# Swapping side chains on a minibinder for a bacterial regulatory protein

The target is a bacterial regulatory protein from Actinomycetes, possibly a single domain of it.

Target sequence: MTVEEQESPTKERTRRAILRAAIEVLSGNPGAALGEVAEAAGVARSTLHRYYPDRATLAAAVDSFVVGEYADAIRRSRPDDGTGLEAYTRLCGEMIDAREVFAWWMRGEITEEDAADNEEDRLVAGIVHRGHADGTIDRELDADWLAGHIWCGLFAAFYLPEPAGRSPRETREMCLRTLVKAAAA

Starting minibinder: MEKFDVKGFRYFKMKRRNIDFLFFLLETKKGIIHGMLYKGKNGAYVYLVIFDDKGEFVVEDLSIDEFFRLLRRYVDDPDVIDFLRRFVDS

Structure prediction before any mutation:
Amino acid sequence: MTVEEQESPTKERTRRAILRAAIEVLSGNPGAALGEVAEAAGVARSTLHRYYPDRATLAAAVDSFVVGEYADAIRRSRPDDGTGLEAYTRLCGEMIDAREVFAWWMRGEITEEDAADNEEDRLVAGIVHRGHADGTIDRELDADWLAGHIWCGLFAAFYLPEPAGRSPRETREMCLRTLVKAAAA
Amino acid sequence: MEKFDVKGFRYFKMKRRNIDFLFFLLETKKGIIHGMLYKGKNGAYVYLVIFDDKGEFVVEDLSIDEFFRLLRRYVDDPDVIDFLRRFVDS
């Protein structure tokens, strides 16, 4: 780690706290006051305003943060290591573990069309294609179907009620097992 | 645009590479249904996981008509049914 990093670790932690609080508060209530975001983040309103002067600026920053977390989940999956199915399994686990962040995209708002033809989606498709090539992922299930399947499982993992006697850990394990079994050759 | 952001019905829409997805979760008196509707160039497809008093089961390869017949056994809200039908028909 270089000593000459431009942003202090404290400032970075504050940004992340604000952005995570914004996801938590605004995903469930888009009209919530930004004071509620500041309270959830554990910062003063003036601190929040200094980082993000208005709702639009905050929302744009959350958009960028969520894209970065998606890219990080893909990186942590180590998409080139092992078989395609092994990489797919790690990706599903990383995405489920970060599901509270992806609530931002899953809040029921109108999604953009294919304008987000982003590198992250191509990397996910690459994992699937590699699994087709190495014989570990079912060739009858194309990359688009399996990408949809991941989001279906993620949505369930985030919103599935726990009164059925399952812990969050058990829910994670069931969702992951289901996704992996569906993809396996 | 209508939003069903009440407890009992949740959804989000996604479009990727000319494919329209709708992901949803329904909490009903008879059980929980979650899944996706997938609209590609070759038509619409359904994937469901159902948790009811008979257990947990996956339902794949349903026709759209079979999906709506199954769904009506769990859901008595015509606005939810109409919303999902409009997604399929759009």

All structures and binding outcomes here are computed predictions, and none was tested by experiment.

## The face of the binder's sheet

The first step combined K15N, F23W and H34F in the starting design, which served as the reference. Predicted binding was greatly reduced. The binder's F23 had rested against the target's G148, W151, C152 and F155, with H34 against A156, while K15 only grazed the target. Larger rings may have crowded this face, but the new complex could not be modelled reliably enough to tell.

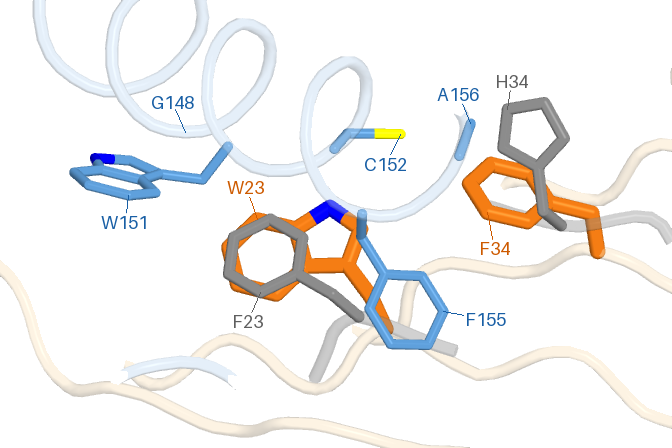
F23W and H34F near the target's G148, W151, C152, F155 and A156, with old side chains gray, new ones orange and target residues blue. Each close-up shows one of several predicted models, with close polar atoms joined by dashes; the discussion ignores those that don't recur across predictions.

Next came M1V, R16E and Y47Q, and predicted affinity decreased sharply. R16 had formed a salt bridge with the target's D121, whereas E16 put a negative charge near its D144, a likely source of repulsion. Q47 hydrogen bonded to the target's H149 but lacked the tyrosine's packing against W145 and C152. Position 1 had hardly been involved. The binder also shifted as a whole, making the swaps harder to separate.

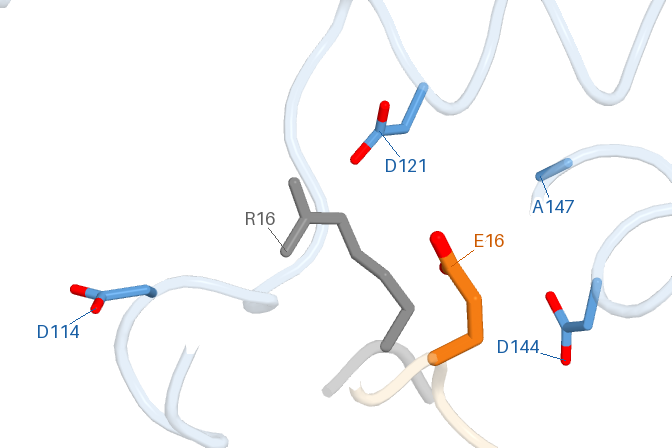
R16E with the target's D114, D121, D144 and A147.

With H34L, M36I and F51W, predicted binding was much reduced. M36 had stretched across the target's W145, G148, H149 and C152, while the shorter, branched I36 reached only C152. L34 kept the target's A156 and added F155, and W51 stayed on L160. The methionine's lost reach is a plausible cause, though it was never tested alone.

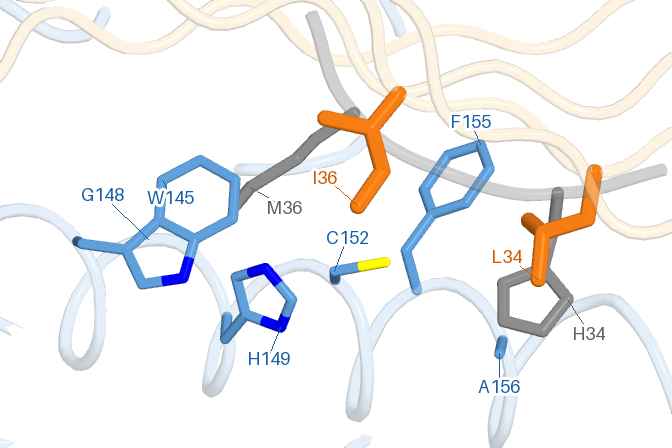
M36I and H34L with the target's W145, G148, H149, C152, F155 and A156.

## The loop between the first two strands

The fourth step was the single swap R17P, which improved predicted binding. It gave up a salt bridge with the target's D144, and the proline made no lasting contact in this model. Elsewhere, the binder's F12 gained packing on W105 and its Y38 hydrogen bonded to W145, while Y45 left W145 and Y47 left C152. Proline restricts the backbone, so it may have settled the loop and helped seat the neighboring strands. This design became the reference.

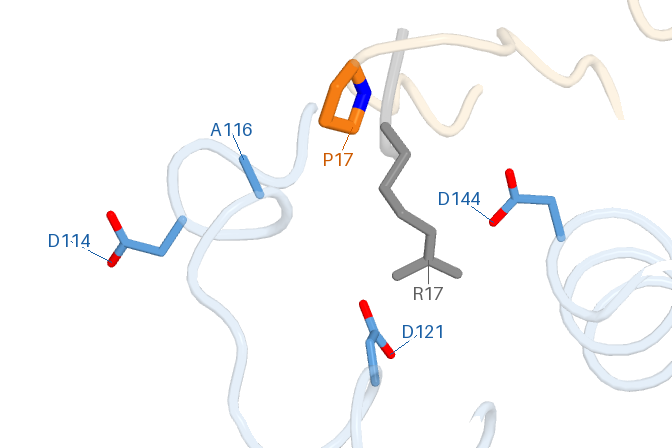
R17P with the target's D114, A116, D121 and D144.

R16Y, I32Y and F51Y followed, bringing a large decrease in predicted affinity. Y16 packed against the target's D144 and A147 and hydrogen bonded to W151, but the salt bridge to D121 was gone. Y32 and Y51 both stayed on the target's L160, although position 32 lost P163. The binder's F12 also came off W105, and F23 off F155. The new contacts apparently could not make up for these losses.

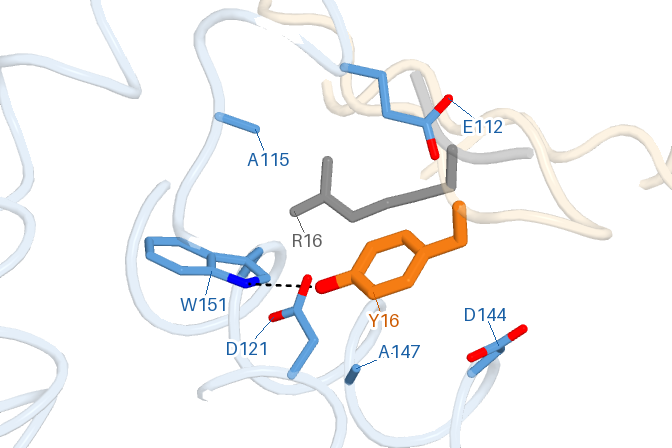
R16Y with nearby target residues, including D121, D144, A147 and W151.

When R16Y was combined with Y47T and F51S, predicted binding was again strongly reduced. Y16 made the same trade as before. Y47 had packed on the target's W145 and H149 and hydrogen bonded to H149, and F51 had touched L160, but neither small replacement held a contact. The binder's Y38 lost its hydrogen bond too. Threonine and serine were probably too short to span the gap.

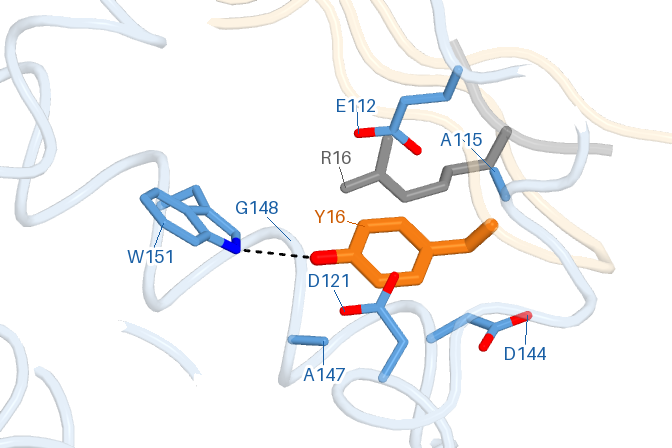
R16Y in this combination, with target residues including D121, D144, A147, G148 and W151.

## The binder's second helix and second strand

R86E, made alone, left predicted binding essentially unchanged, and the swap was not kept. Position 86 lies in the binder's second helix, where neither arginine nor glutamate had a persistent contact with the target. That probably explains why even reversing the charge mattered so little.

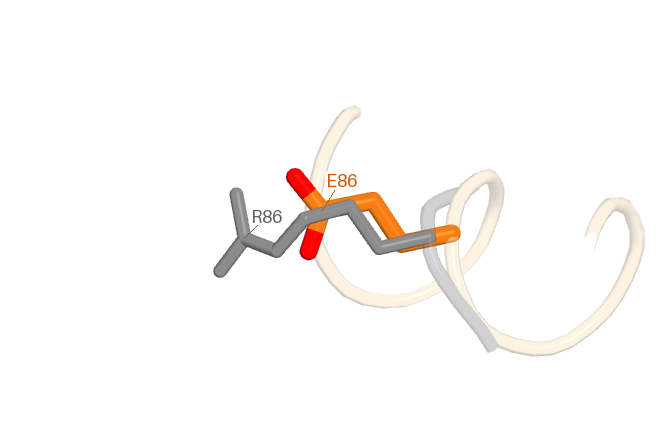
R86E, with no target residue close enough to be drawn.

The eighth step brought together R16H, F23Y and E56V. Predicted affinity decreased steeply. Y23 preserved the phenylalanine's packing and added a hydrogen bond to the backbone of the target's G148, while V56 packed on M174. H16, however, merely brushed G148 and had no bridge to D121. Losing that charge pair is one candidate explanation, and the cost of burying a hydroxyl at position 23 is another.

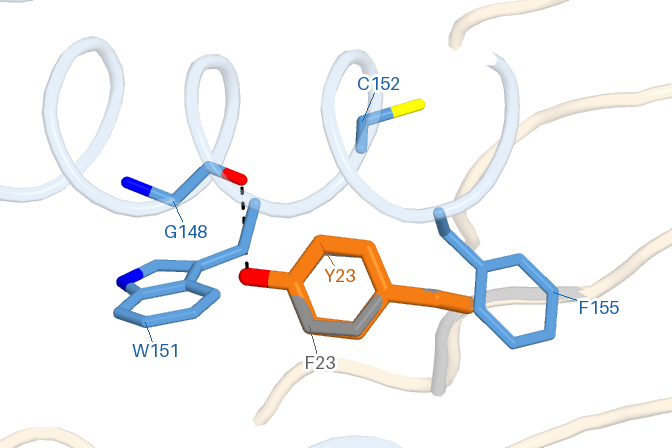
F23Y with the target's G148, W151, C152 and F155.

For K13N, F23V and F83Q, the result was a large reduction in predicted binding. V23 still touched the target's C152 and F155 but fell short of G148 and W151, and N13 lost the lysine's salt bridge with E109. Position 83 stayed out of the interface. With tryptophan, tyrosine and valine each appearing in a poorer design, phenylalanine seemed the best fit at 23, although none of those swaps was isolated.

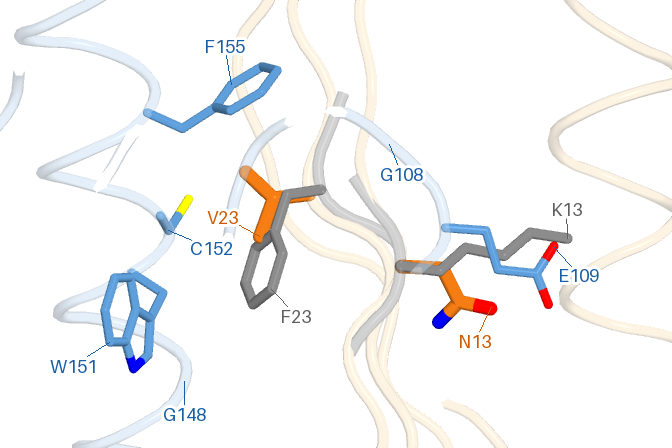
F23V and K13N with the target's G108, E109, G148, W151, C152 and F155.

## The edges of the interface

N18R, E27I and V59W went in together, and predicted affinity increased. Where N18 had made no regular contact, R18 formed a salt bridge with the target's D144, the partner given up with R17P. I27 packed on the target's P161 as the glutamate had, but offered that nonpolar ring a hydrocarbon surface. Position 59 remained clear of the target. Both the bridge and the nonpolar match could have helped, and their shares are unknown. All three swaps joined R17P in the new reference.

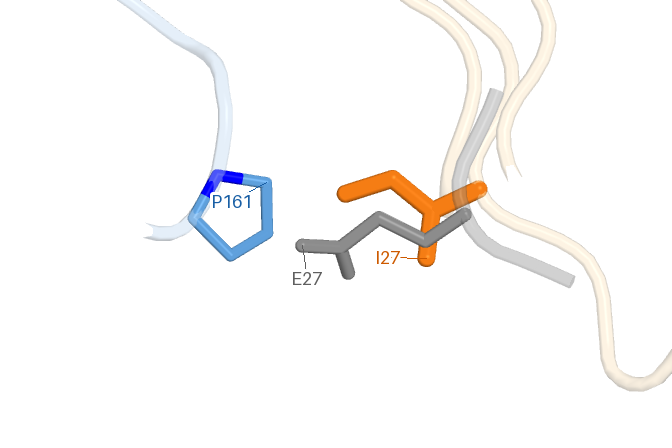
E27I beside the target's P161.

## The first strand

The single swap Y11I greatly reduced predicted binding. Y11 had lain against the target's G108, and with isoleucine there was no dependable model of the complex. Glycine leaves its backbone exposed, so a flat ring may cover it better than a branched side chain can. Still, this modest contact hardly explains so large an effect.

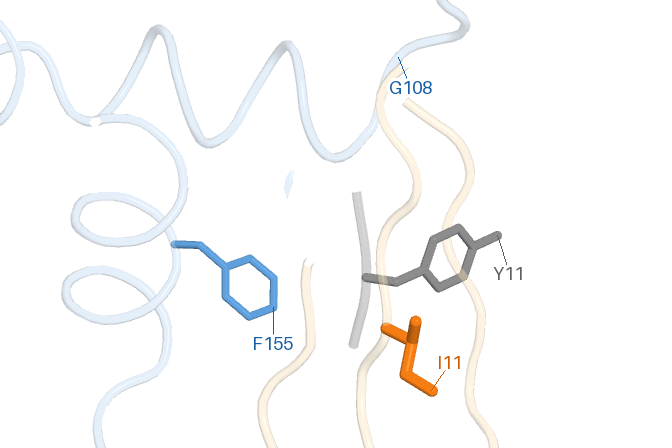
Y11I with the target's G108 and F155.

F12K, G43R and Y47T came next, and predicted affinity decreased markedly. F12 had sat among the target's W105, M106, W151 and F155. K12 kept much of that packing and hydrogen bonded to the backbone of W105, M106 and G108, but lost W151 and brought a charge into a largely nonpolar patch. T47 only skimmed the target's H149, and R43 found no stable partner. The binder shifted, with its R10 leaving F155 and F23 leaving G148. Removing either aromatic ring could have unseated it.

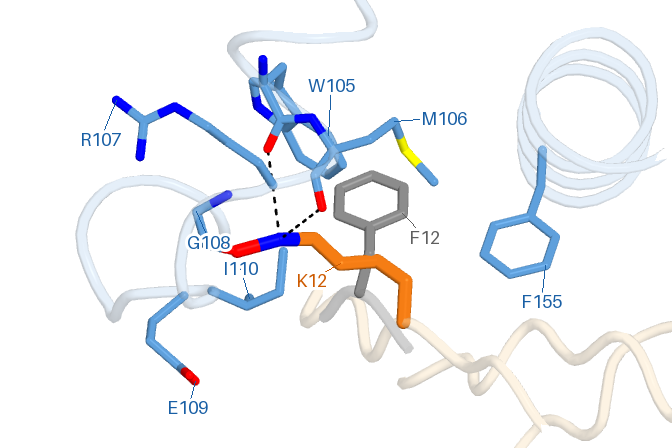
F12K with the target's W105 through I110 and F155.

On its own, M14K produced a large decrease in predicted affinity. Both side chains packed on the target's W151, so the contacts do not account for the result. One possibility is that lysine's charged tip paid a price for being shielded from water in a spot that suited neutral methionine.

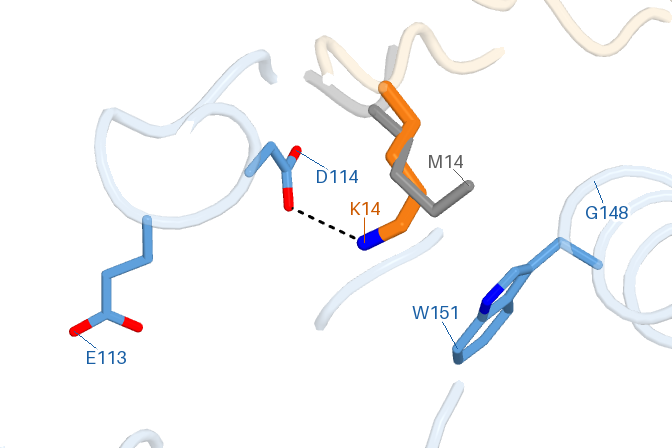
M14K with the target's E113, D114, G148 and W151.

## The third and fourth strands

After G43R, Y45M and Y47T, predicted binding was heavily reduced. M45 gained packing on the target's W145, and R43 again stayed out of contact. T47 touched W145 but lost the tyrosine's packing on H149 and C152, along with its hydrogen bond to H149. The binder's Y38 also stopped hydrogen bonding to W145. Like the earlier replacements at 47, this suggested a need for both the ring's breadth and its hydroxyl, though other swaps were always present.

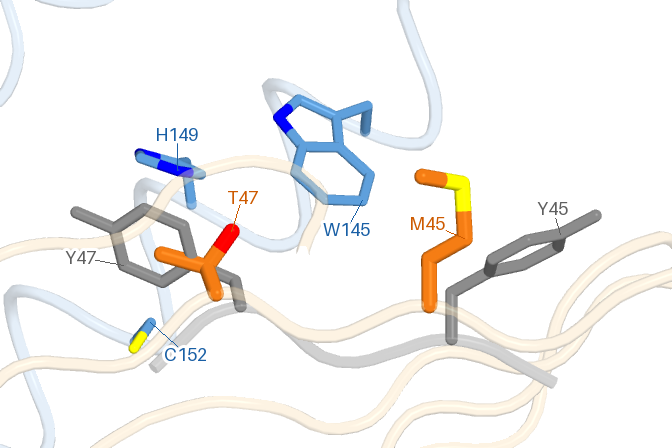
Y47T and Y45M with the target's W145, H149 and C152.

H34V was tried alone, and predicted affinity decreased sharply. Valine still packed on the target's A156, but the binder's I27 and I32 came away from P161, and Y38 lost its hydrogen bond to W145. Since phenylalanine and leucine at 34 had also appeared in much poorer designs, histidine's particular shape or polarity may have helped align the sheet.

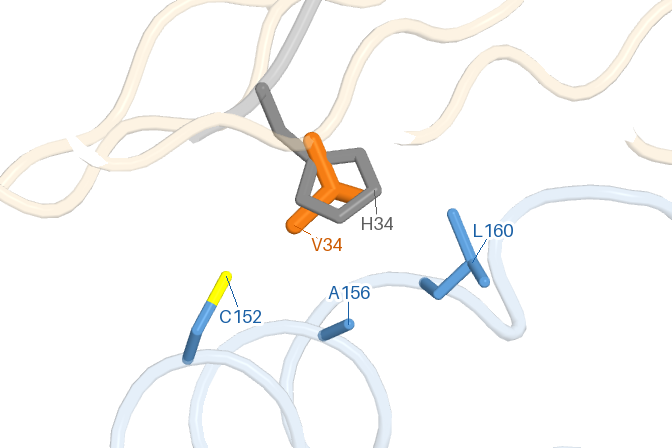
H34V with the target's C152, A156 and L160.

## The complete interface

The best design was the reference from the tenth step, carrying R17P, N18R, E27I and V59W. Its predicted binding was greatly improved over the start, and its interface was modelled with confidence.

Final minibinder: MEKFDVKGFRYFKMKRPRIDFLFFLLITKKGIIHGMLYKGKNGAYVYLVIFDDKGEFVWEDLSIDEFFRLLRRYVDDPDVIDFLRRFVDS

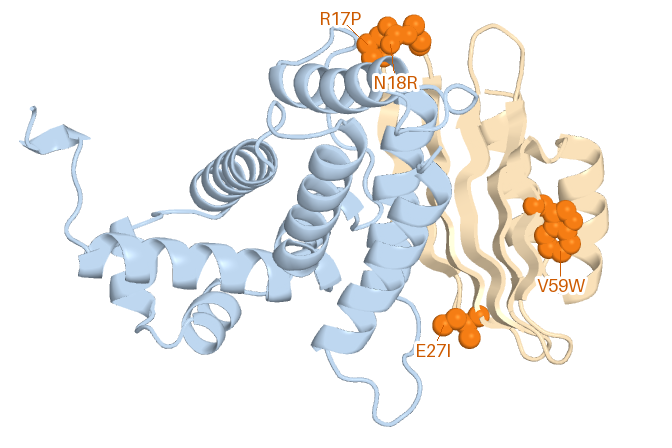
The whole final complex, with the target pale blue, the binder pale orange and side chains that differ from the start as orange spheres.

## What this target wants from a binder

The predictions favor a sheet of aromatic and nonpolar side chains laid along the target's helical surface from W145 to Y159. At the center, they favor phenylalanines at binder positions 12 and 23 against W151 and F155, and flexible, neutral methionines at 14 and 36. Tyrosines at 38 and 47 combine packing with hydrogen bonds to the target's W145 and H149. The case for Y11, M14 and H34 is the most direct, because a single swap at each sharply reduced predicted binding.

Around the edges, the models favor arginines at 16 and 18 for the target's D121 and D144, with a proline between them. The binder's L25, I27 and I32 provide nonpolar cover for the target's L160 and P161.

The predictions argue against putting charge into the nonpolar center, placing an acid near the target's D144, or shortening the side chains at 23, 36 and 47, although much of that evidence came from combined swaps. They also caution against judging a swap by its new contacts: several designs gained hydrogen bonds while predicted binding fell, and R17P improved it while giving up a salt bridge.